Designing a minibinder against an SRPBCC domain protein from Mariniflexile

The problem at this site is how to cover exposed hydrophobic side chains while also satisfying the polar groups around them. The target, an SRPBCC domain-containing protein from Mariniflexile, presents a phenylalanine and an isoleucine on a loop, a tyrosine on a strand, and a helical stretch rich in small and polar residues. Nothing here is measured experimentally: all structures and binding effects are computational predictions.

Target sequence, possibly one domain of the protein: MSKTTITAEPNKQELFITREFNAPRELVFKAFTTPETLLQFYAPFGIKMKFNYANFQNSGSYSWTHFDGADKIYCTFKGVIHEIVAPERMIQTVEMENQPKGGQVCLEIFTFEELSNSKTKLIVQNVFRSIEDRDEMVQSGFESGVVAIFEQLDTLIKENKI

Starting binder, 88 residues: SEEEEEFLEFLEALLEIFLDALKKYDMEDPELKNYPFEFFAGEARRYMRQNGLEEDEEEVEELFEKMANMDYEDLIERIKELLEEIRR

The two are predicted to dock like this:
């Protein structure tokens, strides 16, 4: 059983998400950087997802939309890829569209550490515009969505579907 | 009001997703039992804050707290009842 840890130190505008996966680093890295694979796990709890466009390379960009059960748009995210160094790291900025308080852009740094030939540690650092933005994210129930996404990826790995 | 109608549409969509999630997640695993619940309560809270409905937040939180204490079959029935009420 893999565990997800979220660390948010008081009075800082960042948080860290840490999770181990029972898969080679290259497989885990590809799962987070391949649109077709992301569509299989990156929406929690059965929320539907599609990419409006996707270009996962240095200076590339993407946009995806989550849909509810009636196929109505639930939310749309867009981001810019600033660095991809396969299979070690991805750096991006991401924001949710059409927010009353502005875009709330977040810098995300994915680091993939090889623990063994069959085990990978993922560390995601999120840096927010302010402590207030970070605290709002922590208080939003965000953790449960992240855990769900990571459990969905674990299931794909266990079932050899990626 | 238009704002209330949009909130009810959002809540309907959220509850439908929640119902589907209850079928997919292992509700017998105590570490996972509350995660769909926490996610959906958090999403409702986010929506209300983003749309100026903070005054309703306490009522919605109470609803989700009651639902968290239901057994699985009662929870399913309660969600279906809420969906019926929203659709009237």
């Amino acid at each position: 059983m893999s565990k997800t840890t979220i660390t948010a130190e008081p009075n800082k505008q960042e948080l860290f998400i840490t999770r181990e996966f029972n898969a080679p680093r290259e497989l885990v890295f590809k799962a987070f950087t391949t649109p077709e694979t992301l569509l299989q796990f990156y929406a929690p709890f059965g929320i539907k997802m599609k990419f409006n466009y996707a270009n996962f390379q240095n200076s590339g960009s993407y946009s995806w939309t989550h849909f509810d059960g009636a196929d109505k748009i639930y939310c749309t995210f867009k981001g810019v890829i600033h660095e991809i160094v396969a299979p070690e790291r991805m750096i991006q900025t991401v924001e949710m569209e059409n927010q009353p308080k502005g875009g709330q852009v977040c810098l995300e740094i994915f680091t993939f550490e090889e623990l063994s030939n069959s085990k990978t540690k993922l560390i995601v650092q999120n840096v927010f515009r302010s402590i207030e933005d970070r605290d709002e994210m922590v208080q939003s129930g965000f953790e449960s969505g992240v855990v769900a996404i990571f459990e969905q990826l674990d299931t794909l790995i266990k079932e050899n579907k990626i | 009001s238009e704002e209330e109608e949009e909130f009810l549409e959002f809540l309907e969509a959220l509850l439908e997703i929640f119902l589907d999630a209850l079928k997919k997640y292992d509700m017998e695993d105590p570490e996972l039992k509350n995660y769909p619940f926490e996610f959906f309560a958090g999403e409702a809270r986010r929506y209300m804050r983003q749309n100026g409905l903070e005054e309703d937040e306490e009522e919605v939180e109470e609803l989700f707290e009651k639902m968290a204490n239901m057994d699985y079959e009662d929870l399913i029935e309660r969600i279906k009842e809420l969906l019926e009420e929203i659709r009237r």

The binder faces the target with its first two helices and the loop between them. Every mutation is in the binder, and each variant is built on and compared with the best design so far, called the reference.

Y25L+E31M changes loop residue Tyr25, which rests on target Phe45 and hydrogen-bonds to target Gln152, and Glu31 in helix 2, which touches target Met1. The modelled effect on binding is a probable impairment, and the pair is dropped. The variant cannot be placed reliably on the target. Leucine lacks tyrosine's ring and hydroxyl, which may matter, but Met31 could also be responsible.

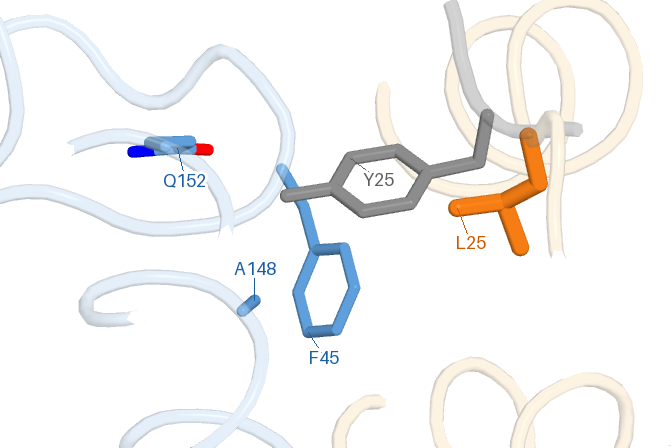
Y25L near target Phe45, Ala148 and Gln152, with the old side chain gray, the new one orange and target residues blue. These views use one predicted model apiece and draw its polar contacts as dashes; the description keeps to bonds found in a majority of the models.

E31V+R45L alters Glu31, beside target Met1, and binder Arg45, which grazes target Gln139 from helix 2. The model suggests that affinity ends up far lower than before. No dependable binding geometry emerges. Both mutations trade a charge for a hydrocarbon, although such light original contacts hardly explain a loss this large.

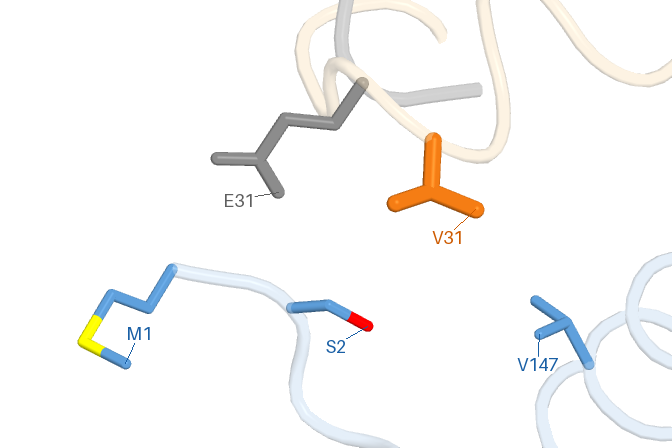
E31V near target Met1, Ser2 and Val147.

E38D+F40R falls within helix 2, where Glu38 brushes target Gly141 and Ser144 and Phe40 lies against target Phe45. The prediction is strongly unfavorable, and the binder's position becomes uncertain. Putting a charge in place of an aromatic partner for Phe45 is a plausible cause, though aspartate also suits a helix less well than glutamate.

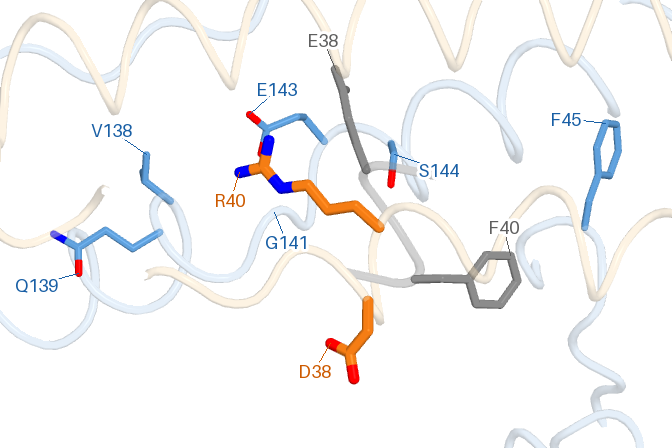
E38D+F40R near target Phe45, Gly141 and Ser144.

F10Q+A13S changes two residues in helix 1: Phe10, against target Tyr74, and Ala13, against target Asp68. On a quick computational pass it seems to help binding, and it becomes the reference. Gln10 makes no consistent contact, while Ser13 stays against Asp68 and hydrogen-bonds to it. Binder Ile17 and Tyr47 now lean on target Tyr74, binder Glu43 no longer does, and binder Tyr35 reaches target Phe45. A small hydroxyl suits a neighboring carboxylate, but the gain could also come from the repacking.

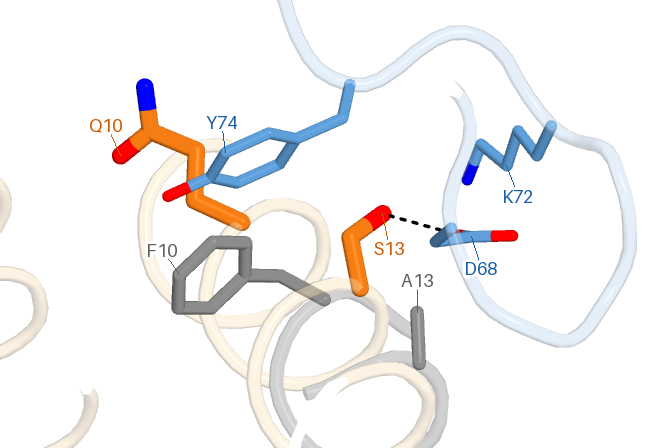
F10Q+A13S near target Asp68, Lys72 and Tyr74.

E9Y+L14H+G42F replaces Glu9, now without a lasting contact, Leu14, which sits on target Tyr74, and Gly42, which skims target Ser140 and Gly141. The predicted interaction loses a great deal of strength against the reference, and no trustworthy arrangement is found. Histidine makes the contact with Tyr74 more polar, and phenylalanine may not fit where glycine approaches the target.

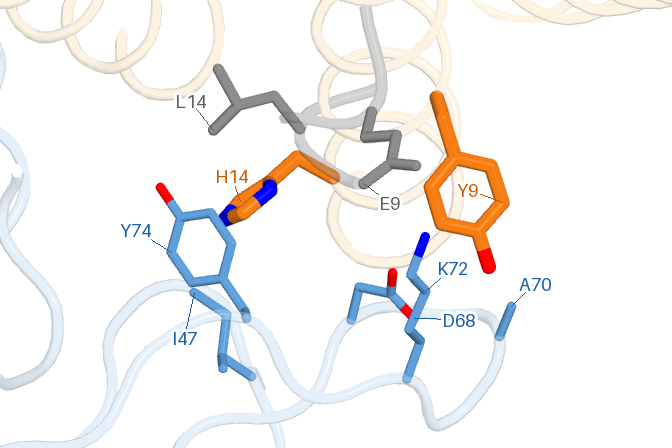
E9Y+L14H, laid onto the earlier design's pose, near target Asp68, Lys72 and Tyr74.

S13R+Y35M+F39Q changes Ser13, bonded to target Asp68; Tyr35, against target Phe45, Ser144 and Val147; and Phe39, nestled among target Pro44, Phe45, Ile47 and Gly145. The computed result is a probable severe impairment, with the binder's placement unresolved. A polar amide is a poor substitute for Phe39 in those nonpolar surroundings, making it a likely contributor.

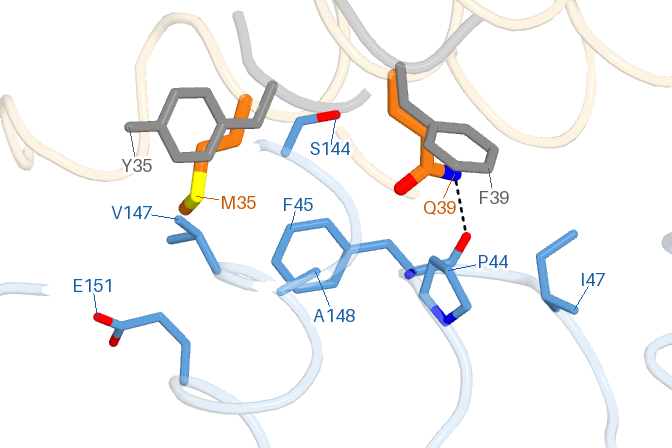
Y35M+F39Q near target Pro44, Phe45, Ile47 and Val147.

E16D+G42L+R46K involves only glancing contacts: Glu16 with target Gly69, Gly42 with target Ser140 and Gly141, and Arg46 with target Met96 and Gln99. The model suggests that it leaves affinity much lower than before, and offers no reliable complex. Two of the swaps preserve charge, so suspicion falls on added bulk at position 42, as with phenylalanine earlier.

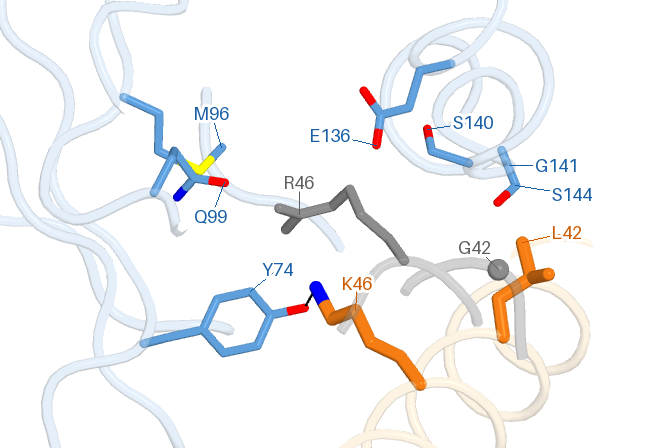
G42L+R46K near target Met96, Gln99, Ser140 and Gly141.

Y25Q+P36M replaces Tyr25 and helix 2 residue Pro36, both of which touch target Phe45. The pair is predicted to be highly unfavorable, and the binder finds no settled position. Both variants lacking Tyr25 fare poorly, which hints that its ring matters, although neither changes it alone.

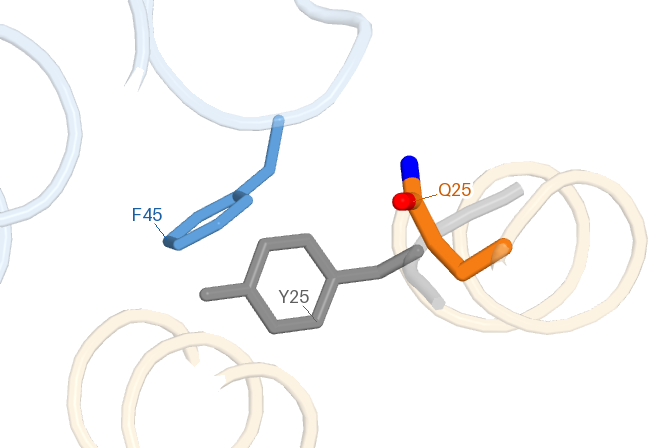
Y25Q near target Phe45.

E16P+P36G+F39M changes Glu16, just within reach of target Gly69, Pro36, on target Phe45, and Phe39, which spans the target's Phe45 loop and Gly145. At first pass, the calculation indicates that it hurts binding badly. The docking is too uncertain to read contacts from. Proline may disrupt helix 1, glycine leaves no side chain for Phe45, and methionine lacks the flat face of Phe39.

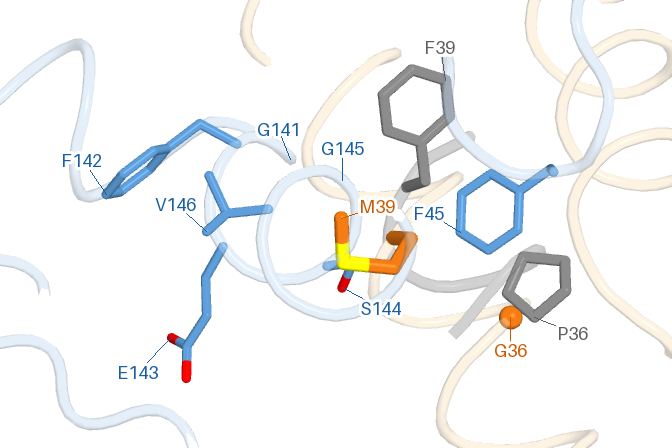
P36G+F39M, laid onto the earlier design's pose, near target Phe45, Ser144 and Gly145.

S13H+L14D+R49F alters Ser13 and Arg49, hydrogen-bonded to target Asp68 and Gln139 respectively, and Leu14, on target Tyr74. The modelled interaction is far weaker than that of the reference and has no well-defined geometry. Aspartate puts a charge at a hydrophobic contact, histidine may crowd Asp68, and phenylalanine cannot keep the bond to Gln139. Any of these could contribute.

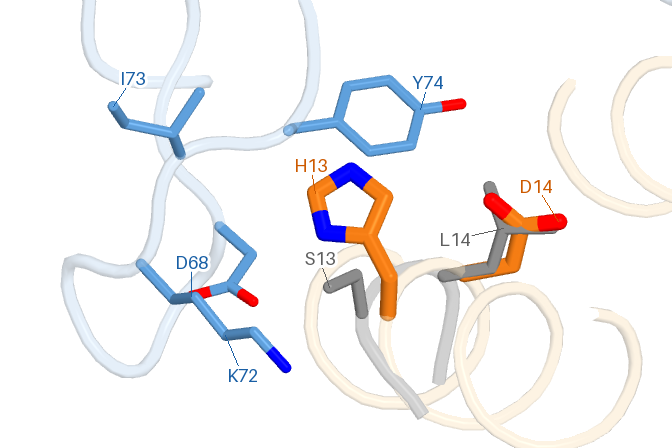
S13H+L14D, laid onto the earlier design's pose, near target Asp68 and Tyr74.

P36V+R49S replaces Pro36, next to target Phe45, and Arg49, the partner of target Gln139. The prediction is a probable large impairment, again without a credible placement. Serine is likely too short to reach Gln139, and branched valine may fit poorly at position 36.

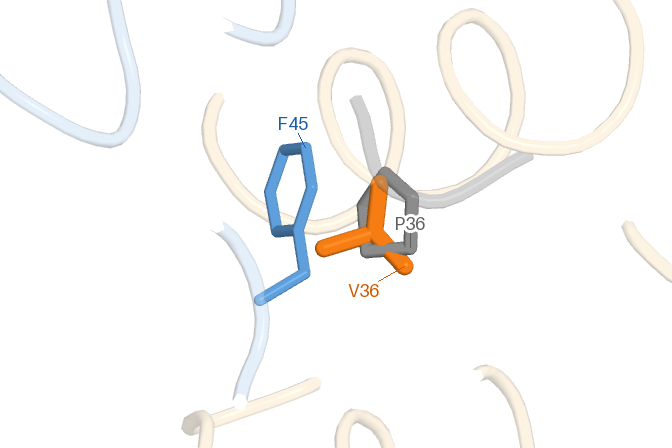
P36V near target Phe45.

Y35R+P36M changes Tyr35, lying on target Phe45, Ser144 and Val147, and its neighbor Pro36, also on Phe45. The model suggests that affinity is higher than before, and both mutations enter the reference. Arg35 keeps the tyrosine's partners and adds target Ala148, while Met36 stays on Phe45. Arginine's long aliphatic stem may cover this surface while leaving its charge exposed.

Elsewhere, binder Ser13 reaches target Tyr74, Leu32 shifts from target Glu151 to Phe45, and Lys24 bonds to the backbone of target Gly46. Binder Leu14 and Glu43 lose their interactions with Tyr74. P36M also appeared in the poorly scoring Y25Q+P36M, so it evidently does not guarantee a gain.

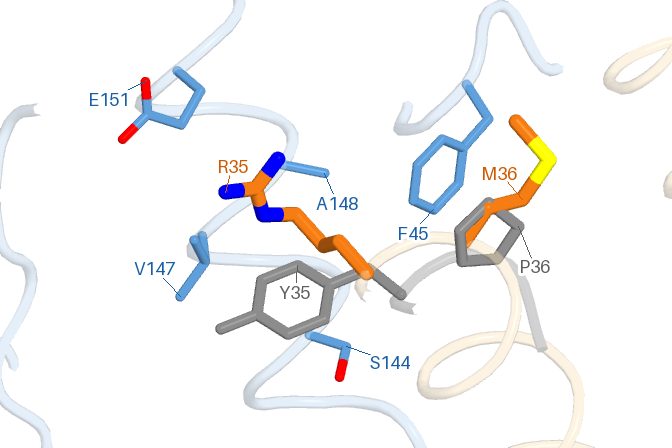
Y35R+P36M near target Phe45, Ser144, Val147 and Ala148.

E31G+R35Y changes Glu31, now in slight contact with target Met1, and returns Arg35, which lies along target Phe45, Ser144, Val147 and Ala148, to tyrosine. The computed effect is very unfavorable, and the binding mode is left undetermined. Tyr35 was compatible with earlier references, so glycine may be loosening helix 2, or tyrosine may sit badly beside Met36.

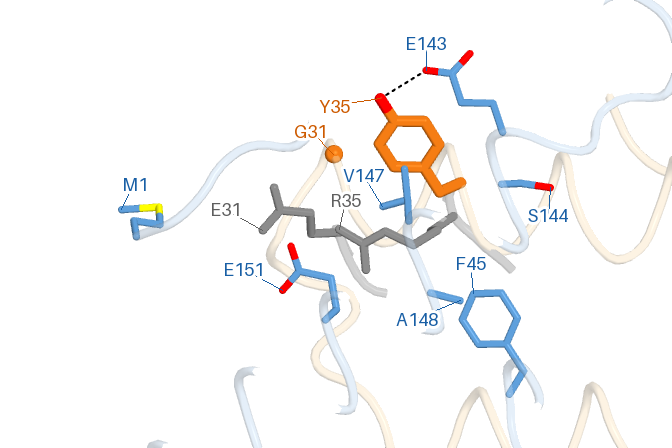
E31G+R35Y near target Met1, Phe45, Val147 and Ala148.

E38K+Y47L+D56Y replaces Glu38, hydrogen-bonded to target Ser144; binder Tyr47, which lies against and hydrogen-bonds to target Tyr74; and Asp56 in helix 3, which has no regular target contact. A quick pass predicts that it helps binding, and all three mutations are carried forward. Lys38 only grazes target Gly141 and Ser144, Leu47 only grazes Tyr74, and Tyr56 makes no stable contact.

These contacts do not explain the gain, which may be indirect. Binder Leu14 and Glu43 recover their interactions with target Tyr74, and binder Arg45 settles against target Gln139. The contacts newly gained by binder Ser13, Lys24 and Leu32 with Y35R+P36M disappear.

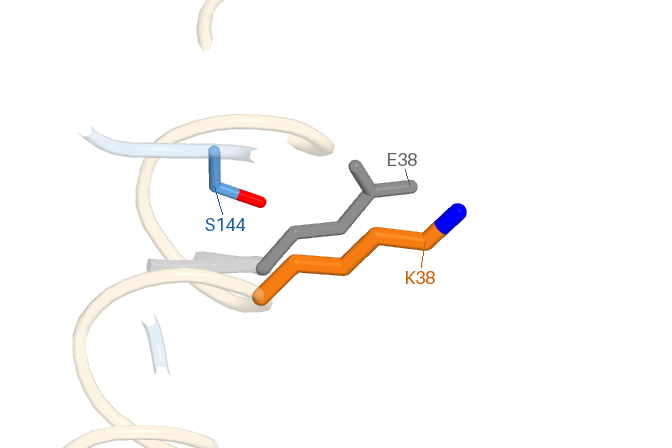
E38K near target Ser144.

M36E+L47M alters Met36, on target Phe45, and Leu47, at the edge of target Tyr74. The predicted interaction loses strength against the reference, so neither mutation is kept. Glu36 still touches Phe45, and Met47 sits more fully on Tyr74. Binder Arg46, Arg49 and Gln50 gain hydrogen bonds around target Gln99 and Lys101, but Arg46 loses its bond to Tyr74 and binder Phe39 leaves target Ser144. The cost of placing a carboxylate against Phe45 may outweigh the new bonds.

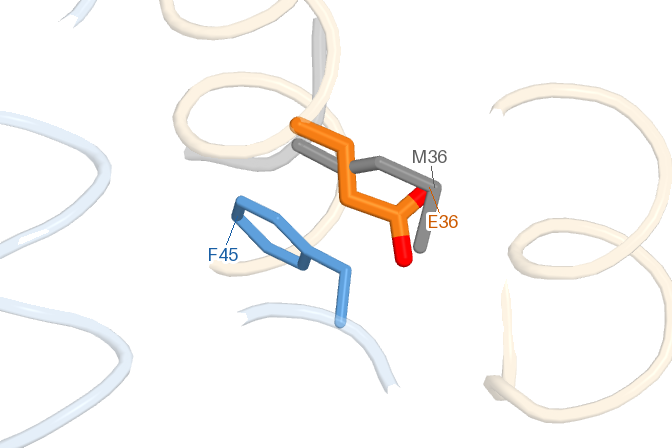
M36E near target Phe45.

L14M+L47I changes Leu14, which rests on target Tyr74, and Leu47, which just reaches it. The computed outcome is a probable wash, and the reference stands. The new residues make the same contacts as the old, suggesting that similar hydrophobic side chains can serve here. Binder Glu12 gains a salt bridge to target Lys72, while binder Phe39 loses contact with target Gly141 and Ser144, and binder Arg45 no longer lies against target Gln139.

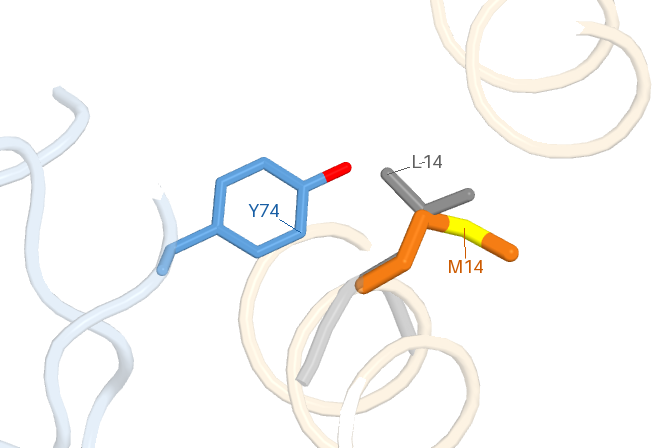
L14M near target Tyr74.

E9R+Q50I replaces Glu9 and Gln50, in marginal contact with target Lys72 and Gln99 respectively. The model suggests that affinity stays about where it was, and the pair is not adopted. Arg9 has no persistent partner, and Ile50 meets target Pro100. Binder Glu12 pairs with Lys72, binder Lys24 bonds to the backbone of target Gly46, and binder Phe39 slips off target Ser144. Both mutated positions appear peripheral enough to tolerate different chemistry.

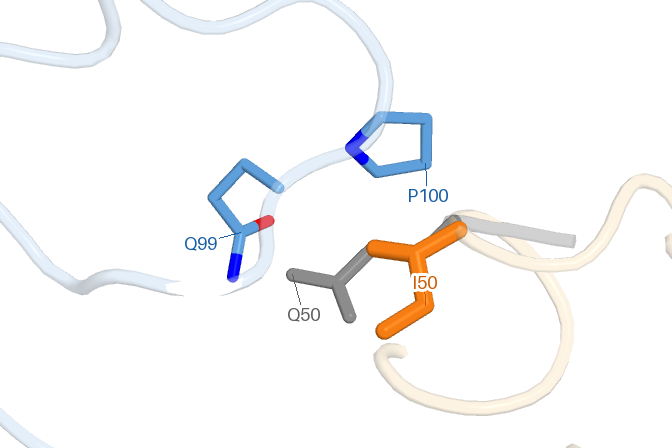
Q50I near target Gln99 and Pro100.

The best design overall carries F10Q+A13S+Y35R+P36M+E38K+Y47L+D56Y. It is predicted to bind far better than the starting binder, and its interface is modelled with confidence.

Final sequence: SEEEEEFLEQLESLLEIFLDALKKYDMEDPELKNRMFKFFAGEARRLMRQNGLEEYEEEVEELFEKMANMDYEDLIERIKELLEEIRR

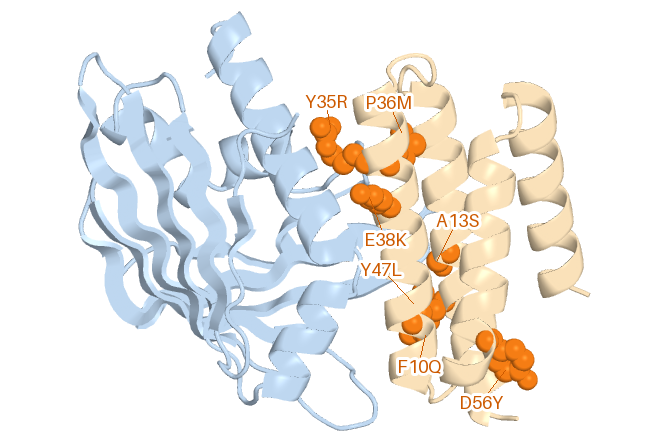
The whole final complex, with the target pale blue, the binder pale orange and side chains that differ from the start as orange spheres.

The predictions favor a binder that surrounds target Phe45 with aromatic and long side chains: Tyr25, the stem of Arg35, Met36 and Phe39, whose ring also reaches target Pro44, Ile47 and Gly145. On helix 1, they favor a small hydrogen-bond donor at position 13 for target Asp68, leucine or methionine at 14 for target Tyr74, and retaining Ile17 against target Ile47, Asp68 and Tyr74. Polar residues complete the interface, with binder Glu43 and Arg46 bonding to target Tyr74, Arg45 and Arg49 to target Gln139, and Glu31 to the backbone of target Ser2.

The predictions argue against replacing binder Tyr25, Glu31, Phe39, Phe40 or Arg49, adding bulk at 13 or 42, putting polar residues at 14, and placing an acid at 36. Because every variant combines mutations, these preferences are inferences about individual positions, and the firmest support is for the retained combinations.